Mutating a nanobody against a minor capsid protein

The target is the minor capsid protein from Eubacteriales.

Target sequence: MDKGKEPLDKNWKSSTIKYDTQLFAENQIEFMKEIGISINFSNISDDDYVAIEEKVSEYLQKKGFNEDYSPNEDGKMCESILDML

Starting nanobody, numbered sequentially along the chain: QVQLQESGGGLVQAGGSLRLSCAASGRTIRLVTMGWFRQAPGKEREFVATVNLYLDVPVYADFVKGRFTLSRDNAKNMVYLQMNSLKPEDTAVYYCGARRSILGGNSPSDFDYWGQGTQVTVSS

A model of the two together, with the target as the first chain:
């Protein structure tokens, strides 16, 4: 939980998603699927969290930085996912 | 969370060498950058050397001029600073710092975790 809208406040409204998938946004889930994470995002187990952390960290290392070592958009996506863990 | 523990400080004559170590413990998987800062009396903490833990690419402050080498062991949990050709102006408390975000520079305000510091004193 989250910044989506907390004290921001009043905008803490009810979420429309009621499962563990509310931990991850839709674009995060799509990204994880694209990089080869195959799990049930509606019911994420402890082993699944370990797999997410490992694969996303690996992808960040291999593909998350530009040639000048600055982070690229895939890197920022990886970080956003890792921050939820 | 994350704890950082420095070691290796001490008193050395100008021209001498010291090797600083920093051990990270706790939930270290999310650390992106680790490195060294220093603070002399009456001055602000300043960047010395950092390394991106994913890329193993070190960055050094200009005043280092090849005298210091940052390295780390096989895990993301330890970094070292080999300091050679030490000068009296290198006298300071050296702090290990760590950052969780790939978005940030080498300013002290970009870093999330700090050790307690280790004193380095270089006598003339």
């Amino acid at each position: 939980m989250d910044k989506g809208k907390e004290p921001l406040d009043k905008n803490w409204k009810s979420s429309t998603i009621k499962y563990d998938t509310q931990l991850f946004a839709e674009n995060q889930i799509e990204f994880m699927k694209e990089i080869g994470i195959s799990i049930n995002f509606s019911n994420i187990s402890d082993d699944d969290y370990v797999a997410i952390e490992e694969k996303v960290s690996e992808y960040l290392q291999k593909k998350g930085f530009n040639e000048d070592y600055s982070p690229n958009e895939d890197g920022k996506m990886c970080e956003s996912i890792l921050d939820m863990l | 969370q994350v704890q950082l523990q420095e070691s290796g400080g001490g008193l050395v004559q100008a021209g001498g060498s010291l090797r600083l170590s920093c051990a990270a413990s706790g939930r270290t998987i999310r650390l992106v950058t680790m490195g060294w800062f220093r603070q002399a009396p009456g001055k602000e903490r300043e960047f010395v050397a950092t390394v991106n833990l994913y890329l193993d690419v070190p960055v050094y402050a200009d005043f280092v001029k090849g005298r210091f080498t940052l390295s780390r062991d096989n895990a993301k949990n330890m970094v070292y600073l080999q300091m050679n050709s030490l000068k009296p102006e290198d006298t300071a408390v050296y702090y290990c710092g760590a950052r969780r975000s790939i978005l940030g520079g080498n300013s002290p305000s970009d870093f999330d975790y700090w050790g307690q510091g280790t004193q380095v004193t270089v006598s003339s």

Every structure and binding outcome here is predicted by computation, and none is measured.

Trial 1. What do R30I in CDR1 and I102Q in CDR3 do to the starting binder?

Prediction: The calculation disfavors the pair. Originally, binder Arg30 forms a salt bridge with target Asp83, and binder Ile102 nestles among target Phe65, Pro71, Gly75 and Glu79. The variant cannot be placed reliably. The lost charge, the polar amide in a greasy site, or both could be responsible.

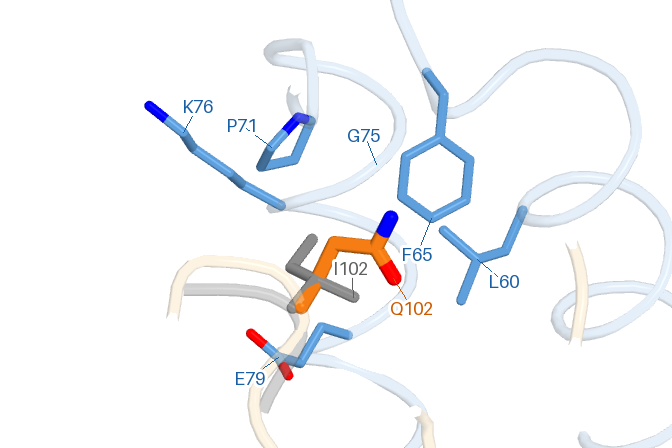
I102Q overlaid on the earlier pose, with the old side chain gray, the new one orange, and target residues including Phe65, Pro71 and Glu79 blue. Each close-up shows one of several predicted models, with close polar atoms joined by dashes; the discussion ignores those that don't recur across predictions.

Trial 2. How does R27Y in CDR1 compare with the start?

Prediction: Computed binding is about the same, and the starting design remains the current lead. Binder Arg27 pairs with target Glu53, whereas tyrosine finds no lasting partner. That salt bridge appears to contribute little.

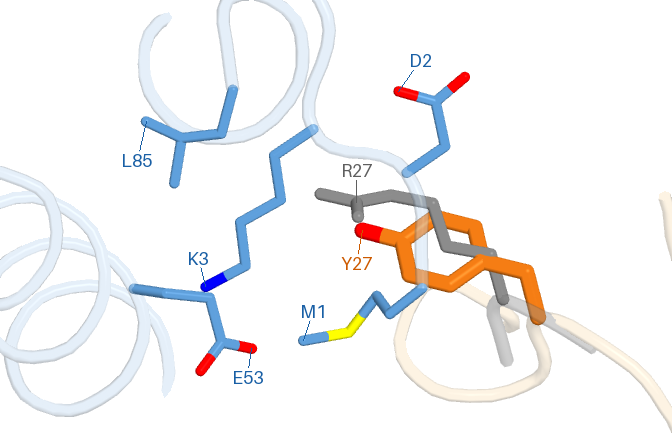
R27Y with target Asp2, Glu53 and Leu85.

Trial 3. What happens with R30L alone in CDR1?

Prediction: Modelled binding is weaker, so binder Arg30 stays. Leucine cannot replace its salt bridge to target Asp83, and no dependable binding mode emerges. This single mutation suggests that the long, positive side chain helps hold the binder against an acidic part of the target helix.

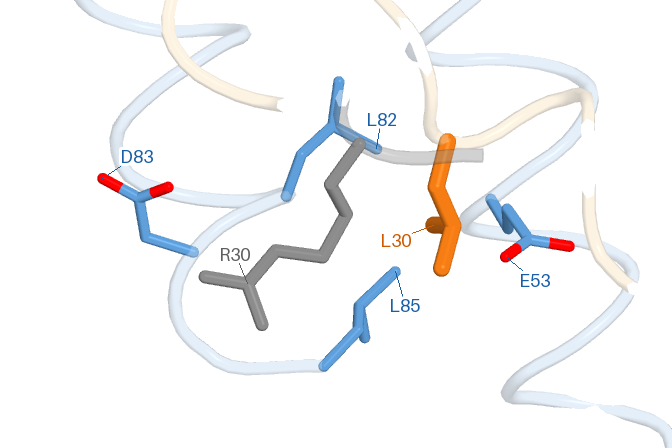
R30L with target Glu53, Leu82 and Asp83.

Trial 4. How does I29R, also in CDR1, fare?

Prediction: It is favored by the calculation and becomes the current lead. Binder Ile29 merely rests against target Glu53, while arginine forms a salt bridge with it. A positive charge plausibly suits that carboxylate better than isoleucine's hydrocarbon does.

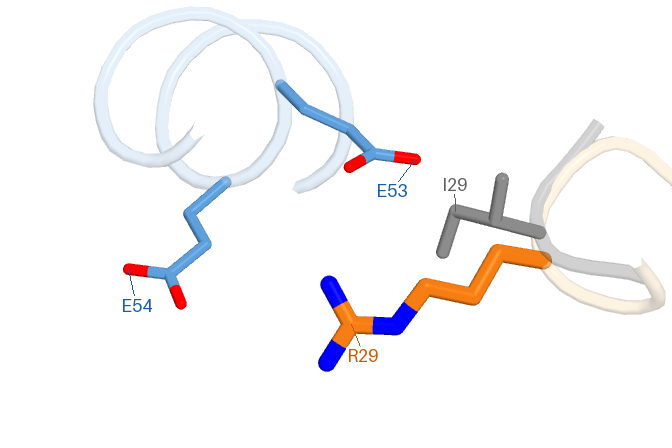
I29R with target Glu53 and Glu54.

Trial 5. What is the effect of adding S101H in CDR3?

Prediction: Computed binding is much weaker, and the mutation is dropped. Binder Ser101 makes a hydrogen bond to target Glu79, but with histidine the binder's position becomes uncertain. The ring may be too large to reproduce a bond made by a small hydroxyl group.

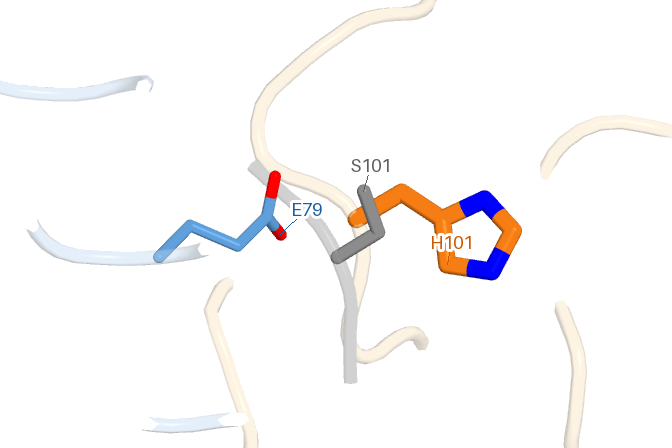
S101H with target Glu79.

Trial 6. What follows from V32A in CDR1 together with P58T in CDR2?

Prediction: The calculation strongly favors the pair, and both join Arg29 in the current lead. Binder Val32 only grazes target Glu79, and alanine makes no persistent contact. Neither proline nor threonine at binder position 58 engages the target steadily. Elsewhere, binder Leu103 gains contact with target Pro71. The loops may settle differently, but the contacts do not explain so large a gain or show which mutation supplies it.

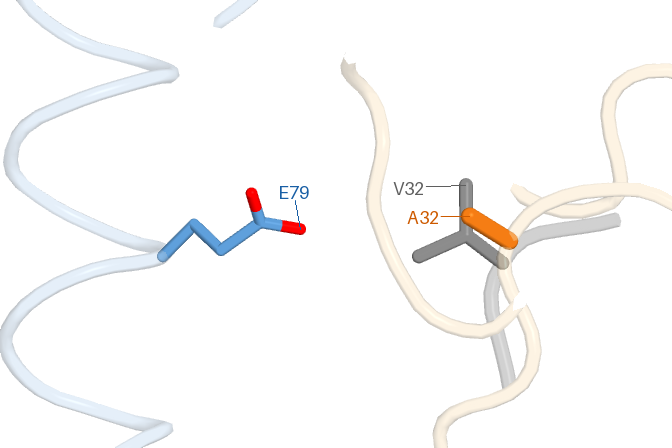
V32A with target Glu79.

Trial 7. How does the current lead respond to Y54F in CDR2 and I102V in CDR3?

Prediction: Modelled binding is far weaker, and neither is kept. Binder Tyr54 lies against target Leu60, Gln61 and Phe65, and binder Ile102 by now also reaches target Leu60. The variant has no trustworthy placement. It loses only a hydroxyl and a methylene group, which hints that the fit around one or both positions is exacting.

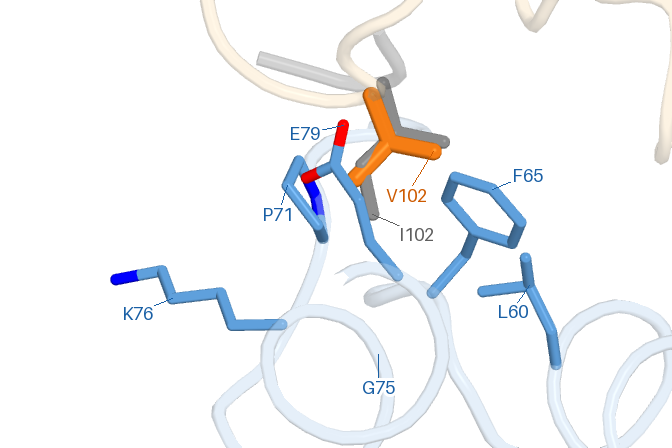
I102V with target Leu60, Phe65, Pro71 and Glu79.

Trial 8. What does I102H do by itself?

Prediction: It is strongly disfavored by the calculation, so isoleucine stays. Binder Ile102 fills a largely nonpolar hollow lined by target Leu60, Phe65, Pro71, Gly75 and Glu79, and makes a backbone hydrogen bond to Glu79. Histidine yields no convincing complex, probably because a flat, polar ring matches this hollow poorly.

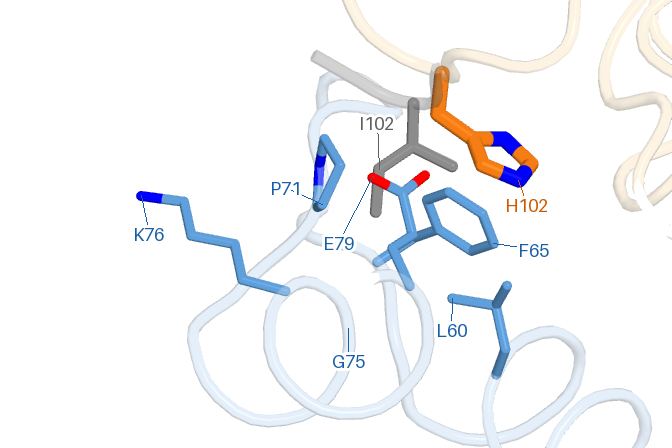
I102H with target Leu60, Phe65, Pro71 and Gly75.

Trial 9. Where do L55K in CDR2 and S101F in CDR3 leave the design?

Prediction: Expected binding is much weaker, and the current lead stands. Binder Leu55 touches the rings of target Phe65 and Tyr69, while binder Ser101 bonds to target Glu79. The variant cannot be positioned with confidence. Lysine brings charge to an aromatic patch and phenylalanine replaces a hydrogen bond donor with bulk, so either could be at fault.

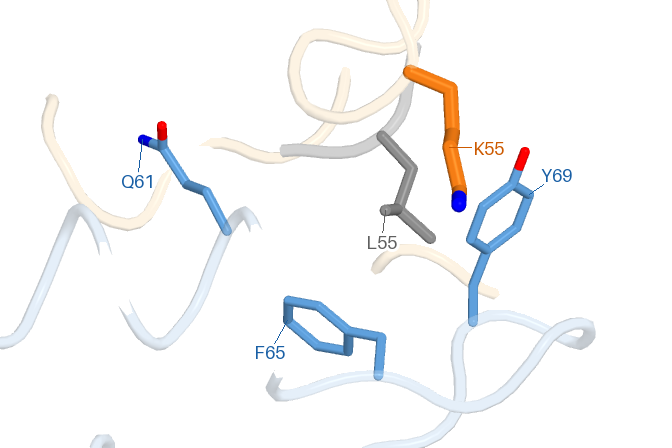
L55K with target Gln61, Phe65 and Tyr69.

Trial 10. What about the neighboring CDR2 mutations Y54H and L55W?

Prediction: The calculation heavily disfavors them, and both are discarded. Binder Tyr54 and Leu55 together cover target Leu60, Gln61, Phe65 and Tyr69, but no reliable arrangement is found for their replacements. Histidine may offer too little nonpolar surface, or tryptophan may crowd the target's rings.

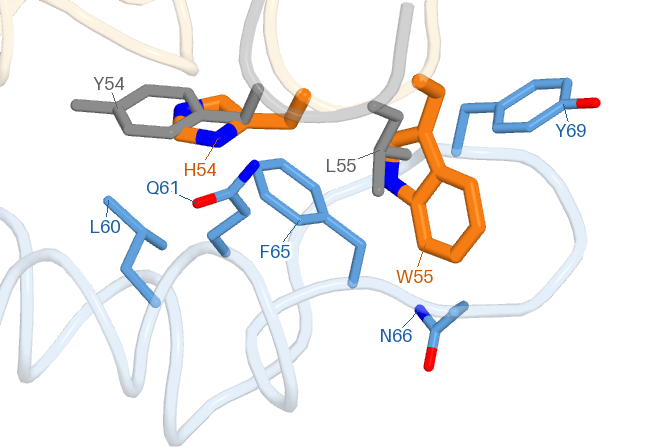
Y54H and L55W with target Leu60, Gln61, Phe65 and Tyr69.

Trial 11. How do V57F in CDR2 and I102R in CDR3 perform?

Prediction: Computed binding is far weaker, leaving the current lead unchanged. Binder Val57 leans on target Tyr69 and binder Ile102 occupies the hollow, whereas the variant's contacts cannot be assigned. Burying arginine's charge is a likely cost, although the larger side chain at position 57 may also contribute.

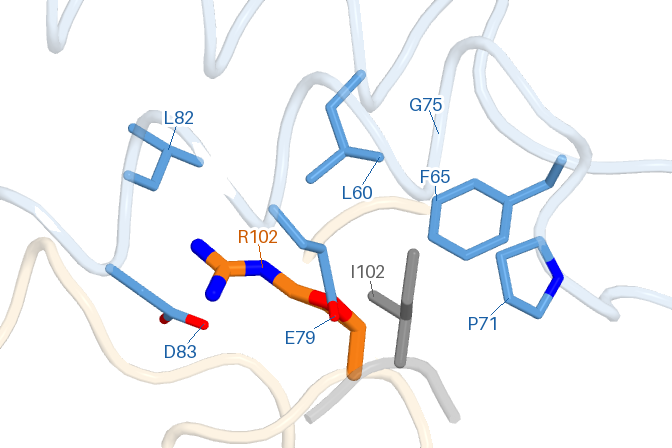
I102R with target Leu60, Phe65, Glu79 and Asp83.

Trial 12. What comes of R100Y and L103N, both in CDR3?

Prediction: This pair is disfavored by the calculation and set aside. Binder position 100 only brushes target Glu79, whether arginine or tyrosine. Binder Leu103 sits against target Pro71 and Lys76, but asparagine merely skims those residues and Glu79. The hydrogen bond from binder Ser101 to target Glu79 also disappears. Leucine's nonpolar contact may help keep this loop seated.

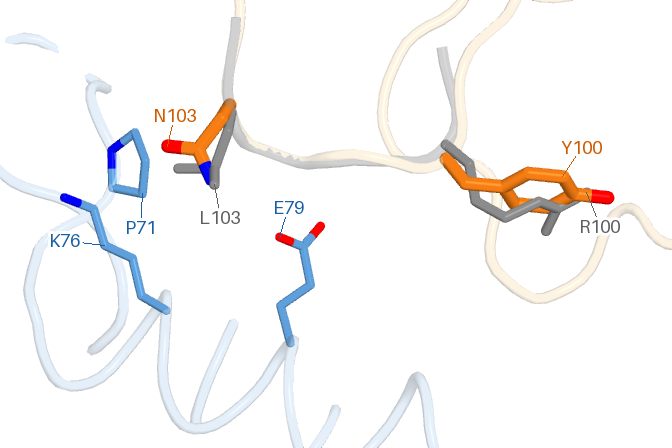
L103N and R100Y with target Pro71, Lys76 and Glu79.

Trial 13. What happens when S101H is combined with I102W in CDR3?

Prediction: Modelled binding is much weaker, and neither carries forward. Binder Ser101 and Ile102 both hydrogen-bond to target Glu79, the latter through its backbone, and the variant settles into no credible position. S101H is already costly alone in trial 5, so tryptophan's share is unknown, though it may well overfill the hollow.

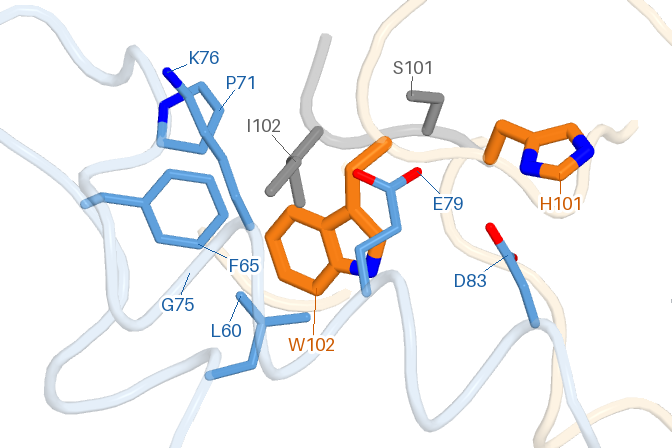
I102W and S101H with target Phe65, Pro71, Gly75 and Glu79.

Trial 14. How do R29L in CDR1 and L55I in CDR2 compare with the current lead?

Prediction: Computed binding is stronger, and this variant becomes the current lead. Binder position 29 gives up its salt bridge to target Glu53 and has no stable contact as leucine. Binder Ile55 keeps leucine's partners, target Phe65 and Tyr69. Meanwhile, binder Asn52 comes to touch target Phe65, and binder Arg100 gains a salt bridge to target Asp83. These gains may outweigh the loss at Glu53, but neither mutation can be credited separately.

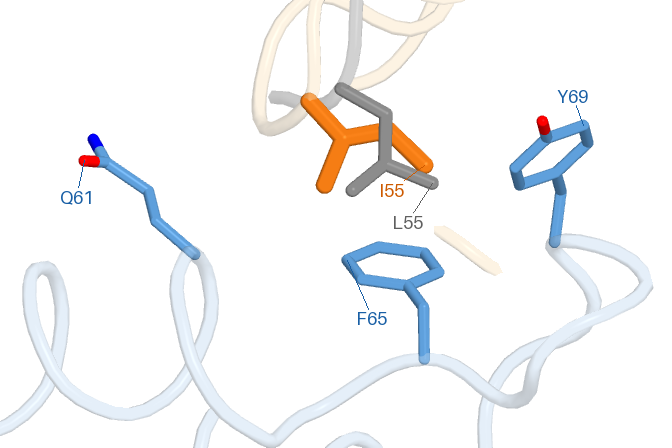
L55I with target Gln61, Phe65 and Tyr69.

Trial 15. What is the result of Y54W in CDR2 with I102M in CDR3?

Prediction: The calculation strongly disfavors the combination, which is not adopted. Binder Trp54 keeps tyrosine's partners and adds target Ser57 and Leu82, while binder Met102 retains isoleucine's contacts. However, binder Arg30 and Arg100 lose their salt bridges to target Asp83, and binder Leu103 leaves target Pro71. The new side chains may shift the binder, buying local contact at the expense of more useful interactions.

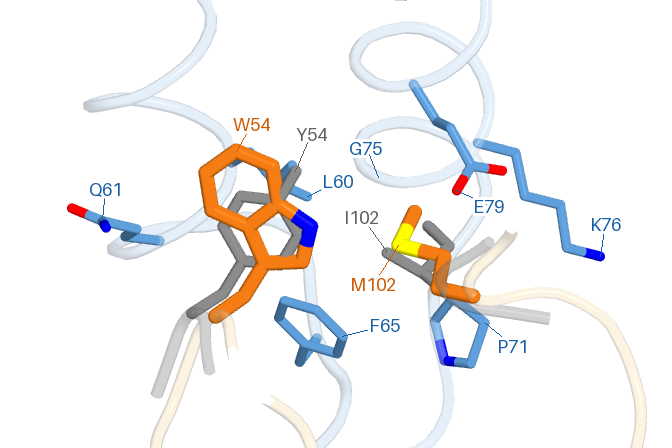
I102M and Y54W with target Leu60, Gln61, Phe65 and Pro71.

Trial 16. How does N52H in CDR2 fare alongside I102V in CDR3?

Prediction: Expected binding is far weaker, so the current lead holds. Binder His52 touches target Phe65 as asparagine does, and binder Tyr54 gains a backbone hydrogen bond to target Gln61. Binder Val102 keeps the backbone bond to target Glu79 but no longer reaches target Leu60 or Gly75, and binder Leu103 loses target Pro71. An underfilled hollow would also fit trial 7, although I102V is not isolated in either case.

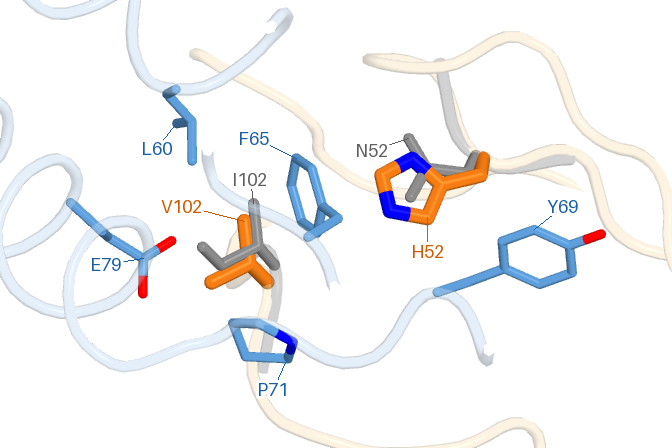
I102V and N52H, with the earlier binder overlaid on the new pose, beside target Leu60, Phe65, Pro71 and Glu79.

Trial 17. What does Y54L in CDR2 do alone?

Prediction: It is disfavored by the calculation, and tyrosine stays. Binder Leu54 still meets target Leu60 and Phe65 but loses target Gln61, which binder Ile55 now touches instead. Tyrosine's broad ring seems to cover this surface better than the shorter leucine.

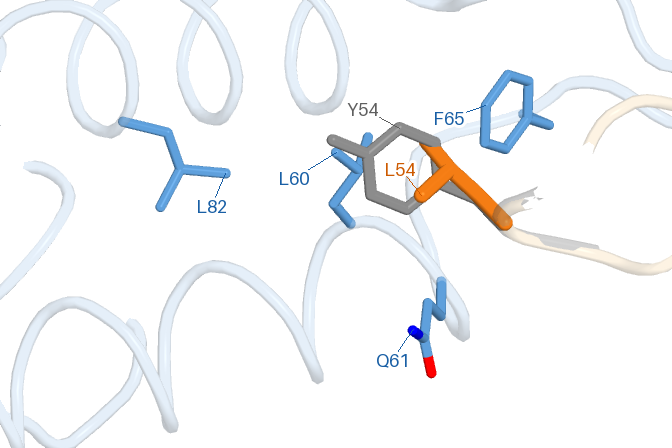
Y54L with target Leu60, Gln61, Phe65 and Leu82.

The best design overall comes from trial 14 and carries I29L, V32A, L55I and P58T relative to the start. Its predicted binding is much stronger than the starting design's, and its interface is modelled with confidence.

Final sequence: QVQLQESGGGLVQAGGSLRLSCAASGRTLRLATMGWFRQAPGKEREFVATVNLYIDVTVYADFVKGRFTLSRDNAKNMVYLQMNSLKPEDTAVYYCGARRSILGGNSPSDFDYWGQGTQVTVSS

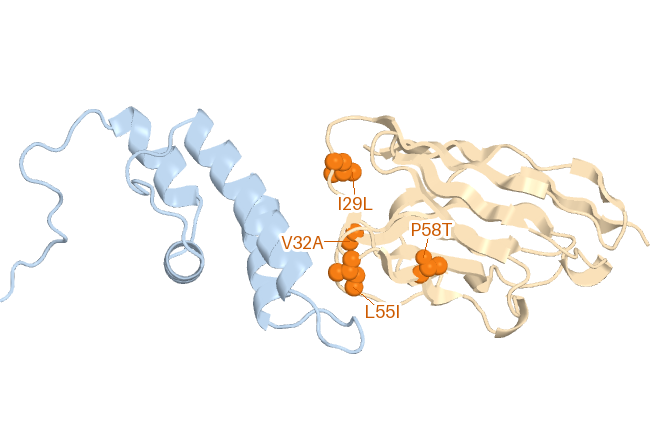
The whole final complex, with the target pale blue, the binder pale orange and the side chains that differ from the start as orange spheres.

The predictions favor a binder that fits closely around target Phe65 and offers polar partners to target Glu79 and Asp83. In CDR3, that means isoleucine at 102 to fill the nonpolar hollow, a small hydrogen-bonding serine at 101 for target Glu79, and leucine at 103 against target Pro71 and Lys76. In CDR2, binder Tyr54 spreads its ring over target Leu60, Gln61 and Phe65, while binder Asn52 and the compact, nonpolar Ile55 and Val57 together cover target Phe65 and Tyr69. Binder Arg30 and Arg100 supply positive charge to target Asp83, with Arg30 also resting on target Leu82 and bonding to its backbone.

Binder Ala32 and Thr58 are favored as a pair despite lacking steady target contacts, and salt bridges to target Glu53 appear dispensable. The predictions argue against removing binder Arg30, enlarging Ser101, or replacing Tyr54 or Ile102, though many of those replacements are tested only in pairs. They also caution against extra bulk that gains local contact while the salt bridges to target Asp83 are lost.